# Substitutions in a minibinder against an anti-sigma regulatory factor

The target was an anti-sigma regulatory factor (Ser/Thr protein kinase) from Streptosporangiaceae, or possibly one domain of it.

Target sequence: MPSWRMSRYFLGRPASVTEARRFVTVFLGGWPIVPTAELIVSELSTNAIRHSASGRFGGRFAVSIQAEPDRVWLGVVDQGGPHVPAVMHDCAHLDEHDDESGRGLLLVSCLADSWGVSGDVAGRTVWALLKVTPTLAAPATAPVTAMLGVASCR

Starting binder: QDGYPIYSFDFPFDESNKELKKIYKEFQKFFKKLEKSGDDGTSKKAVKEFFKLLKKAFKAHEKEKKKQ

Modelled complex:
């Protein structure tokens, strides 16, 4: 499968979380990581709405998918603000019992093979990488030996 | 605001491959129609068309690999 990428904009409103989940579910249909990807995009979209300028009147966020034969990269691009998306790594759960943003990112950190944040106060991308076994979305097209031979050669 | 694309789509291909270039243009037309029609892209028909195009691109890419 050739790699591809797709992005879609959503209004920064709670109803858009359901739309973002459907966007991911539909365009990654047939991949075994779809349930995981759906949970991740739900948490990341909710955080963008609640904790960035994306949730202000007229705000928007984008969901980006980059699909490769053996991995999927998911990103939510927000409109920034003073709040830095973070789990607060080990320290945050000591101080806040109602920190919904920290709980969502903790879930992402557990589900994703890797995740991160890029950007600044003007706009941030919170992203997650999911590794995928490349056997299911393509019919049994090439013999396993041909696929293994390519991998062994690079 | 209004009039900028809601969708962005891309895949890498060798620009000298005429078949892949045609398929890339078919993707561009597909997304343009979705934005014009107000289809959110998640209808059963739209999804089937997207994966049909992706399968065409996969097959054309496989043919290019065997050309070596």

All structures and binding effects described here were computed, and none was measured.

## 1. Y4I and F9E

In the starting design, the first reference, binder loop residue Y4 grazed target R60, and strand residue F9 packed against target W4 and M6. Predicted affinity fell sharply. The mutant could not be placed reliably, possibly because glutamate brought a charge onto a hydrophobic surface.

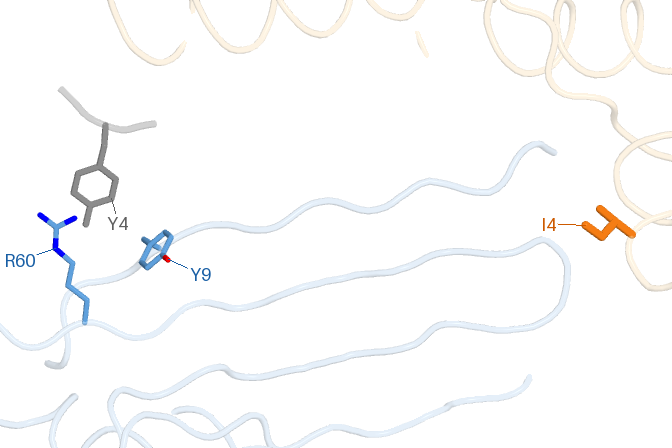
Y4I near target Y9 and R60, with the old side chain in gray, the new one in orange and target residues in blue. Dashes in these pictures mark polar contacts in a single prediction; the text follows the consensus of the predictions, so the two can differ.

## 2. F9L and F31S

Binder F9 lay against target W4 and M6, while F31, in the first helix, also touched M6. The pair caused a large fall in predicted affinity. No dependable complex emerged; shrinking both side chains may have left M6 poorly covered.

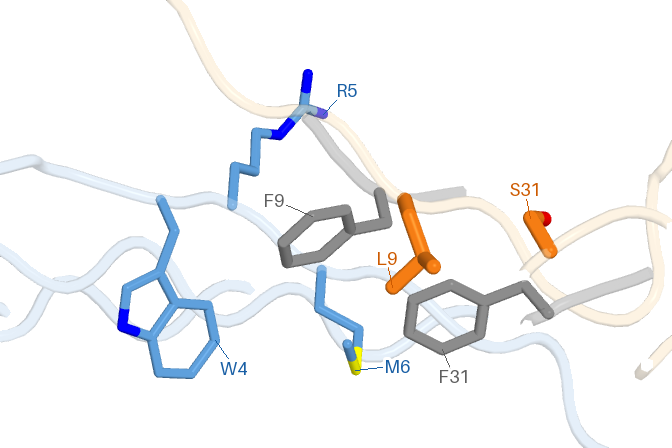
F9L and F31S with target W4, R5 and M6.

## 3. Y4I and F11N

Binder Y4 had only a marginal contact with target R60, whereas loop residue F11 rested on target W4. Predicted affinity fell. The binding mode was uncertain, but small, polar asparagine would plausibly cover a tryptophan less well.

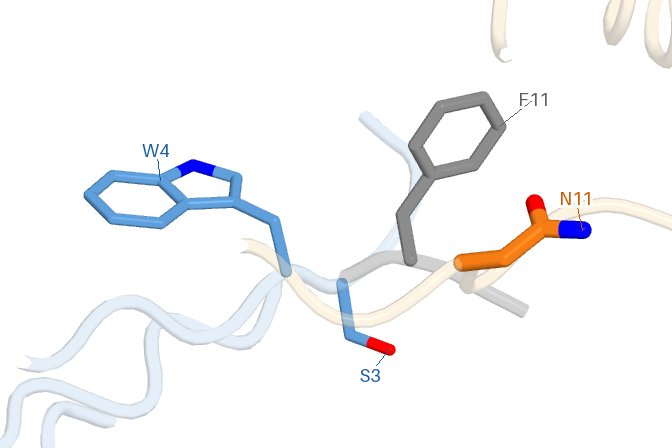
F11N beside target S3 and W4.

## 4. F9L and F50I

Binder F9 and F50, the latter in the second helix, both contacted target W4 and M6, and F50 also reached F27. Predicted affinity dropped steeply, and the mutant had no convincing placement. Both replacements were hydrophobic, suggesting that this patch also required aromatic size or shape.

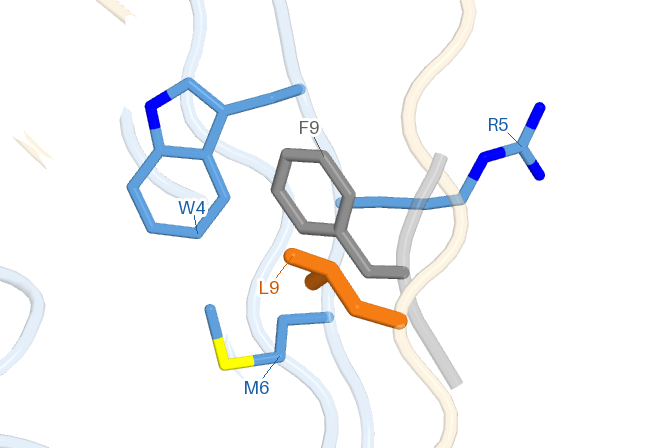
F9L facing target W4, R5 and M6.

## 5. I6R and F51H

Binder strand residue I6 hydrogen-bonded to target Y9, backbone to backbone, and F51 in the second helix packed against target F27. Predicted affinity rose, and this mutant became the reference.

R6 retained the backbone bond. H51 kept the F27 contact, reached target G29 and hydrogen-bonded to the backbone of target V26. Elsewhere, binder D10 gained a salt bridge with target R5, and binder L54 lost contact with target M1. Histidine may have suited the end of the target helix by combining a flat ring with hydrogen bonding, although neither substitution was tested alone.

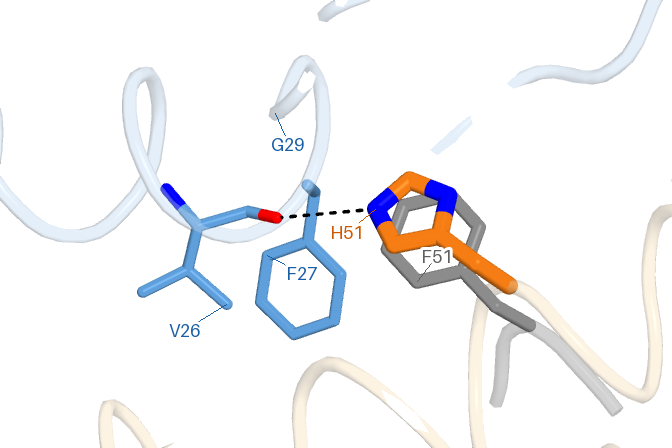
F51H with target V26, F27 and G29.

## 6. F50W and H61D

In the binder's second helix, F50 covered target W4, M6 and F27, and H61 touched target P2. The substitutions raised predicted affinity, and both were carried forward in a new reference.

W50 preserved the packing and added a hydrogen bond to the F27 backbone, while D61 stayed against P2. Target V26 lost its contact with binder V47 and its hydrogen bond with binder H51. Tryptophan's broad ring and NH donor offered a likely explanation for the gain, but D61 could also have contributed.

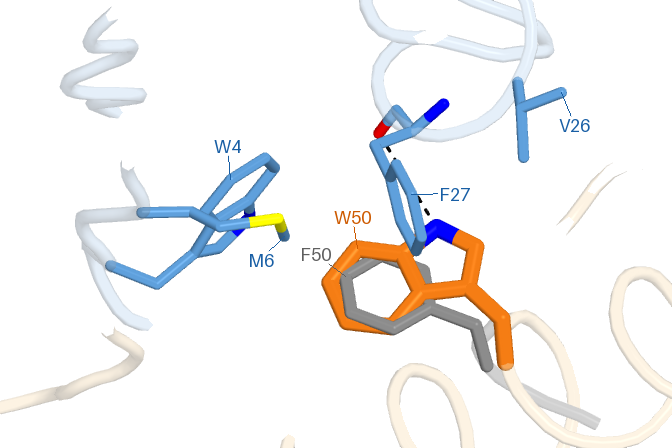
F50W among target W4, M6, V26 and F27.

## 7. Y7T and F11K

Binder strand residue Y7 packed against target R8, F23 and F27, and F11 against target W4. A large fall in predicted affinity followed. The complex was not modelled reliably; threonine was probably too short to span the tyrosine's site, and lysine may have been a poor cover for W4.

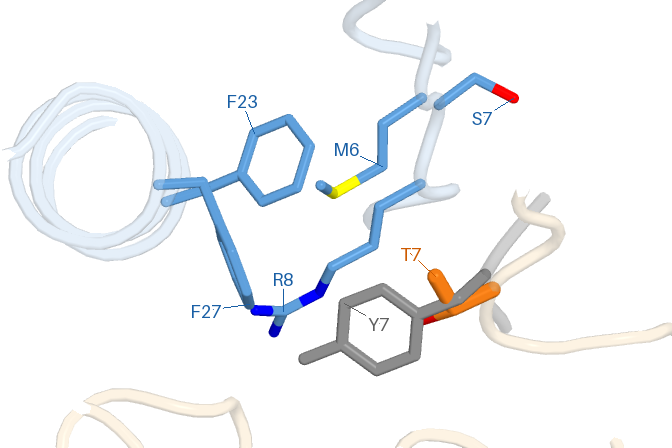
Y7T with target M6, S7, R8, F23 and F27.

## 8. F31N and D61W

Binder F31 sat against target M6 and F27, and D61 against target P2. Predicted affinity fell far below the reference, with no trustworthy binding mode. A polar residue at position 31 may have disrupted hydrophobic packing, though crowding by W61 could not be excluded.

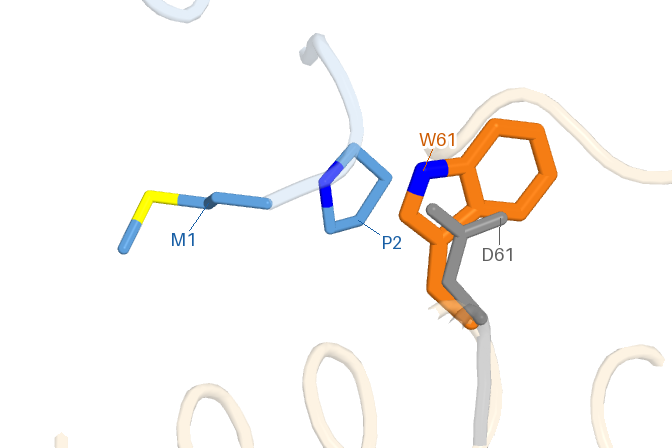
D61W beside target M1 and P2.

## 9. P5F and F11L

Binder loop residue P5 had no persistent target contact, while F11 touched target W4. Predicted affinity was essentially unchanged, and the reference was retained. F5 lay against target R8, and L11 against target P2 and W4. Leucine apparently supplied enough nonpolar surface at position 11, unless F5 offset a loss.

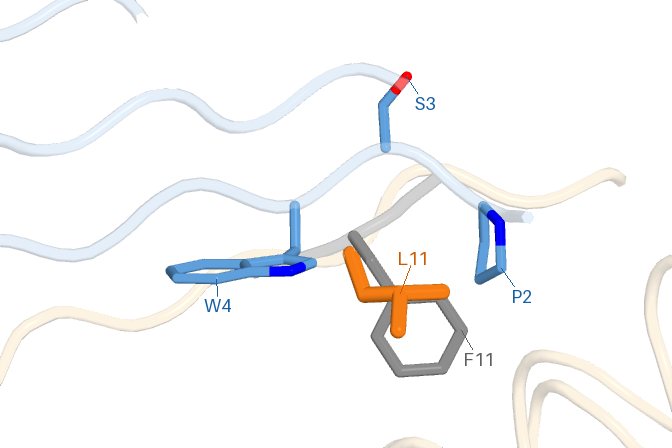
F11L with target P2, S3 and W4.

## 10. R6K and F31Y

Binder R6 lay near the similarly charged target R8, and F31 contacted target M6 and F27. Predicted affinity fell markedly, and the mutant's position could not be established. Because lysine preserved the charge, the likelier cause was tyrosine's hydroxyl entering a close-packed nonpolar site.

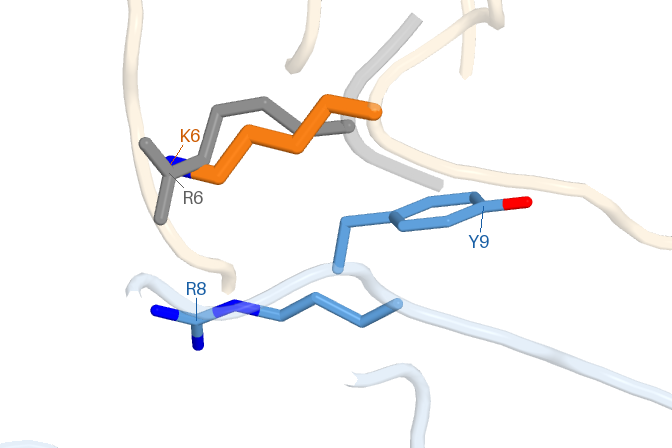
R6K near target R8 and Y9.

## 11. D10W and G41V

Binder strand residue D10 made a backbone hydrogen bond and a salt bridge with target R5, while loop residue G41 brushed target V26 and F27. The mutant lowered predicted affinity.

W10 kept the backbone bond and packed against R5, V41 contacted F27, and binder Y7 hydrogen-bonded to target R8. These additions may not have repaid the lost salt bridge, or valine may have strained a loop that favored glycine.

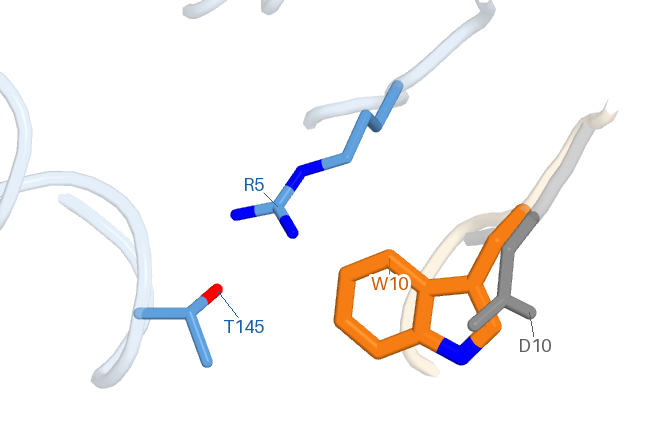
D10W with target R5 and T145.

## 12. R6L and D61N

Binder R6 placed a positive charge near target R8, and D61 touched target P2. Predicted affinity held steady, so neither substitution was kept. L6 packed against target R8 and Y9 and made a backbone bond with Y9, N61 remained on P2, and binder Y7 hydrogen-bonded to R8. Neither of the removed charges appeared essential.

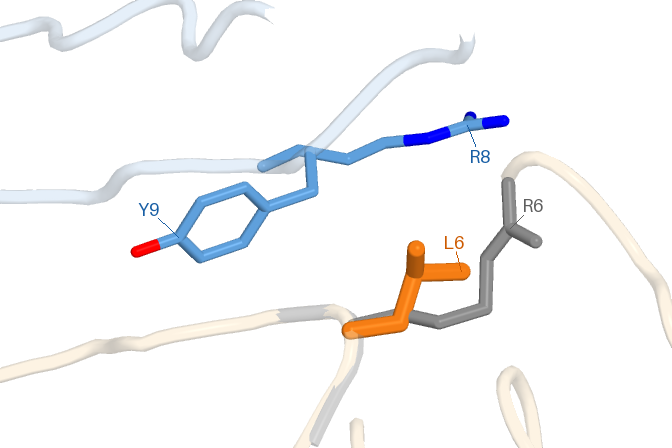
R6L beside target R8 and Y9.

## 13. F31W and L34V

In the binder's first helix, F31 met target M6 and F27, and L34 only skimmed F27. The fall in predicted affinity was large, and no credible complex was obtained. Tryptophan may have overfilled the site, or β-branched valine may have weakened the helix.

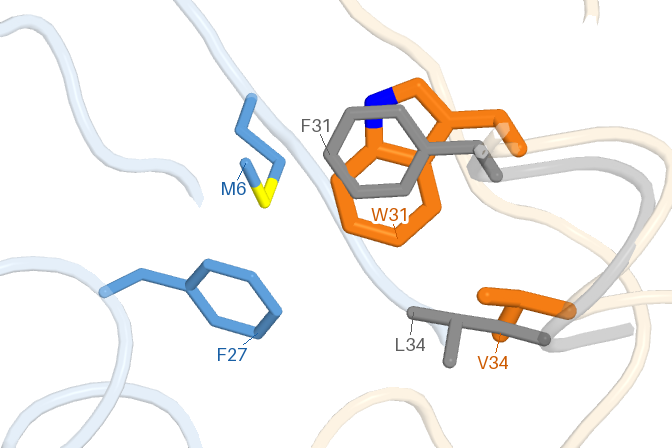
F31W and L34V with target M6 and F27.

## 14. F11I and F31Y

Binder F11 packed on target W4, and F31 on target M6 and F27. Predicted affinity fell heavily, leaving the binding mode unresolved. F31Y had now accompanied large losses with different partners, which pointed to the hydroxyl, although isoleucine might also have fitted poorly.

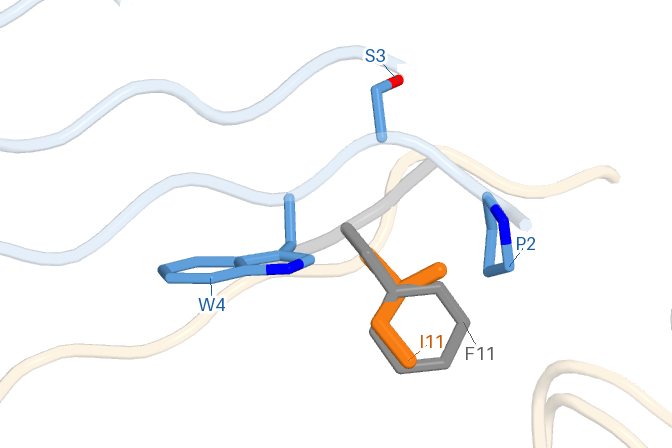
F11I near target P2, S3 and W4.

## 15. Y7F and T42S

Binder Y7 contacted target R8, F23 and F27, and loop residue T42 contacted R22 and V26 in the target helix. Predicted affinity rose, making this mutant the reference.

F7 retained the tyrosine's packing partners, while S42 touched only R22. The contacts did not explain the gain. Removing the tyrosine hydroxyl may have eased burial beside the target phenylalanines, but the effects of the substitutions were not separated.

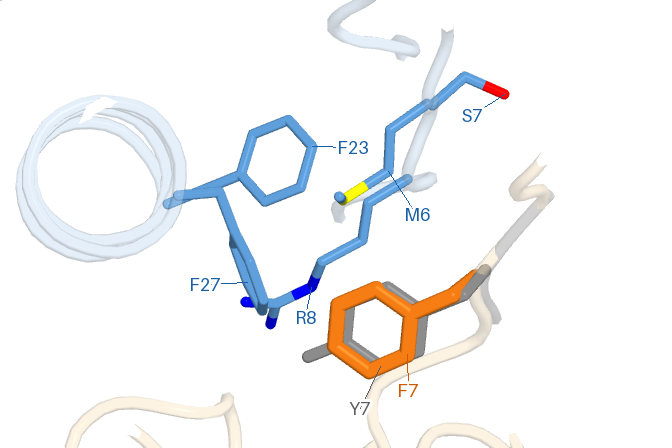
Y7F with target M6, S7, R8, F23 and F27.

## 16. D10E and F58Y

Binder D10 held target R5 through a backbone bond and a salt bridge, and F58 in the second helix touched target M1. Predicted affinity stayed level, and the reference stood. E10 kept both interactions, Y58 contacted target M1 and P2, and binder L54 met target W4. Either acidic side chain seemed able to reach the flexible arginine.

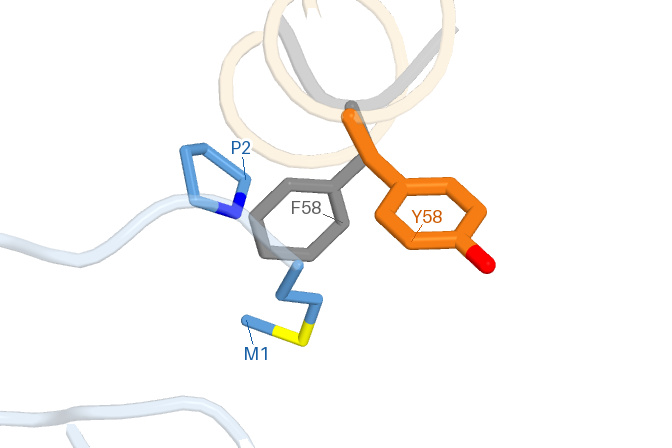
F58Y beside target M1 and P2.

## 17. Y4K and F58Y

Binder Y4 had no lasting target contact, and F58 rested on target M1. There was no appreciable change in predicted affinity, and the pair was dropped. K4 likewise made no stable contact, and Y58 reached target M1 and P2. Binder R6 formed a backbone bond with target Y9 but approached the positive target R60. Position 4 apparently contributed little.

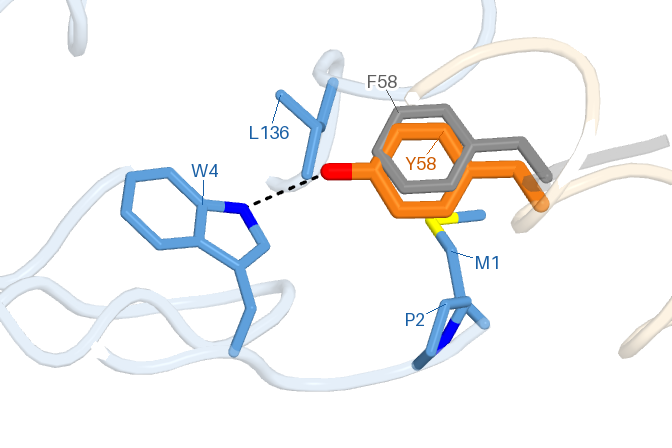
F58Y with target M1, P2, W4 and L136.

## 18. I23V and F58Y

Binder I23, in the first helix, made no consistent target contact, whereas F58 touched target M1. Predicted affinity matched the reference, which was kept. V23 stayed out of the interface, Y58 packed on M1, and binder A57 met target P2. Trimming a methyl group outside the interface seemed harmless.

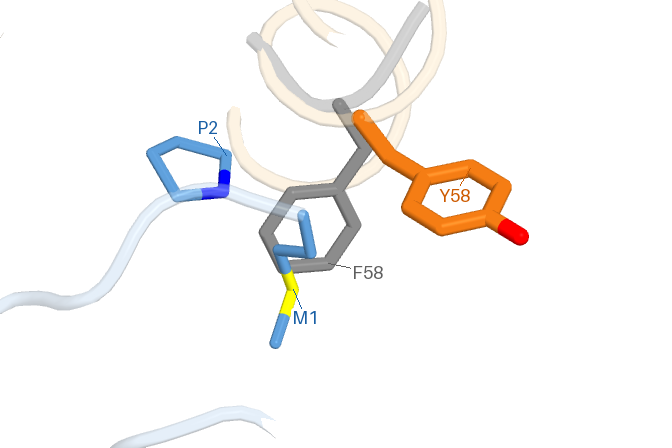
F58Y near target M1 and P2.

## 19. S16N and F58Y

Binder loop residue S16 lacked a stable target contact, and F58 lay against target M1. Predicted affinity again barely moved, and neither substitution was adopted. N16 gained no steady partner, and Y58 only grazed M1. The variable contacts of Y58 across these mutants suggested that the target's N-terminus offered only a loose hold.

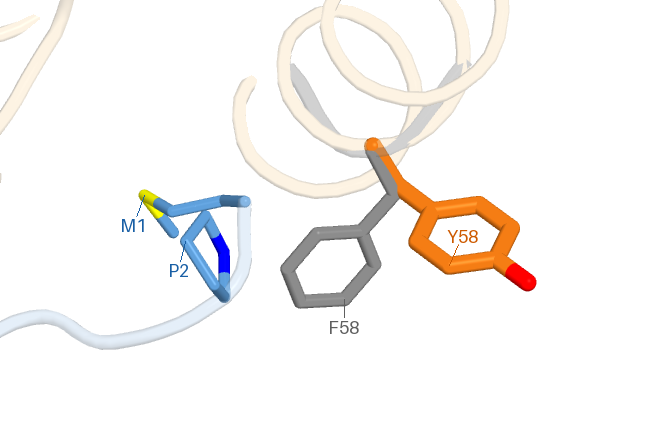
F58Y alongside target M1 and P2.

## Final design

Mutant 15 was the best design overall, carrying I6R, Y7F, T42S, F50W, F51H and H61D. Its interface was modelled with confidence, and its predicted affinity was far above that of the starting binder.

Final sequence: QDGYPRFSFDFPFDESNKELKKIYKEFQKFFKKLEKSGDDGSSKKAVKEWHKLLKKAFKADEKEKKKQ

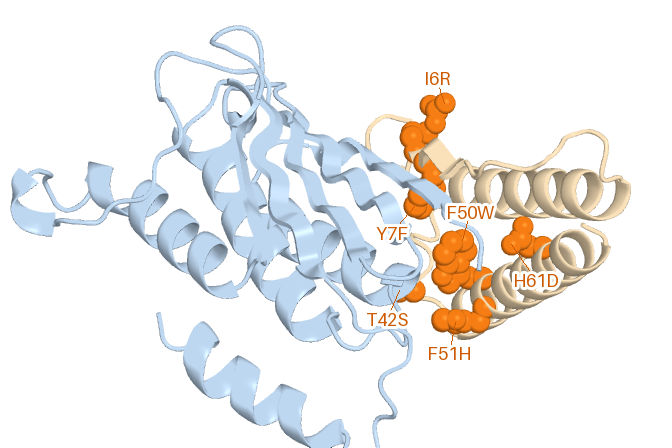
The final complex, with the target in pale blue, the binder in pale orange and side chains differing from the start as orange spheres.

## What the predictions favored

The favored binder paired its strand with the target's, through backbone bonds from binder S8 and D10 to target S7 and R5, and covered the hydrophobic patch of target W4, M6, F23 and F27. Binder F7, F9, F31 and W50 supplied this aromatic cover, with W50 also bonding to the F27 backbone. Position 11 suited phenylalanine or leucine against target W4.

Around this patch, the predictions favored aspartate or glutamate at binder position 10, opposite target R5. Binder D40 formed a salt bridge with target R22, which S42 also touched, and H51 lay against target G29. Binder positions 4, 5, 6, 16, 23, 58 and 61 each tolerated some change.

Because substitutions always came in pairs, individual effects remained inferences. Even so, the predictions argued against replacing F9 or F31, even with another aromatic residue at 31, and against shrinking the rings at 7 and 50, placing polar side chains at 11 or removing the negative charge at 10.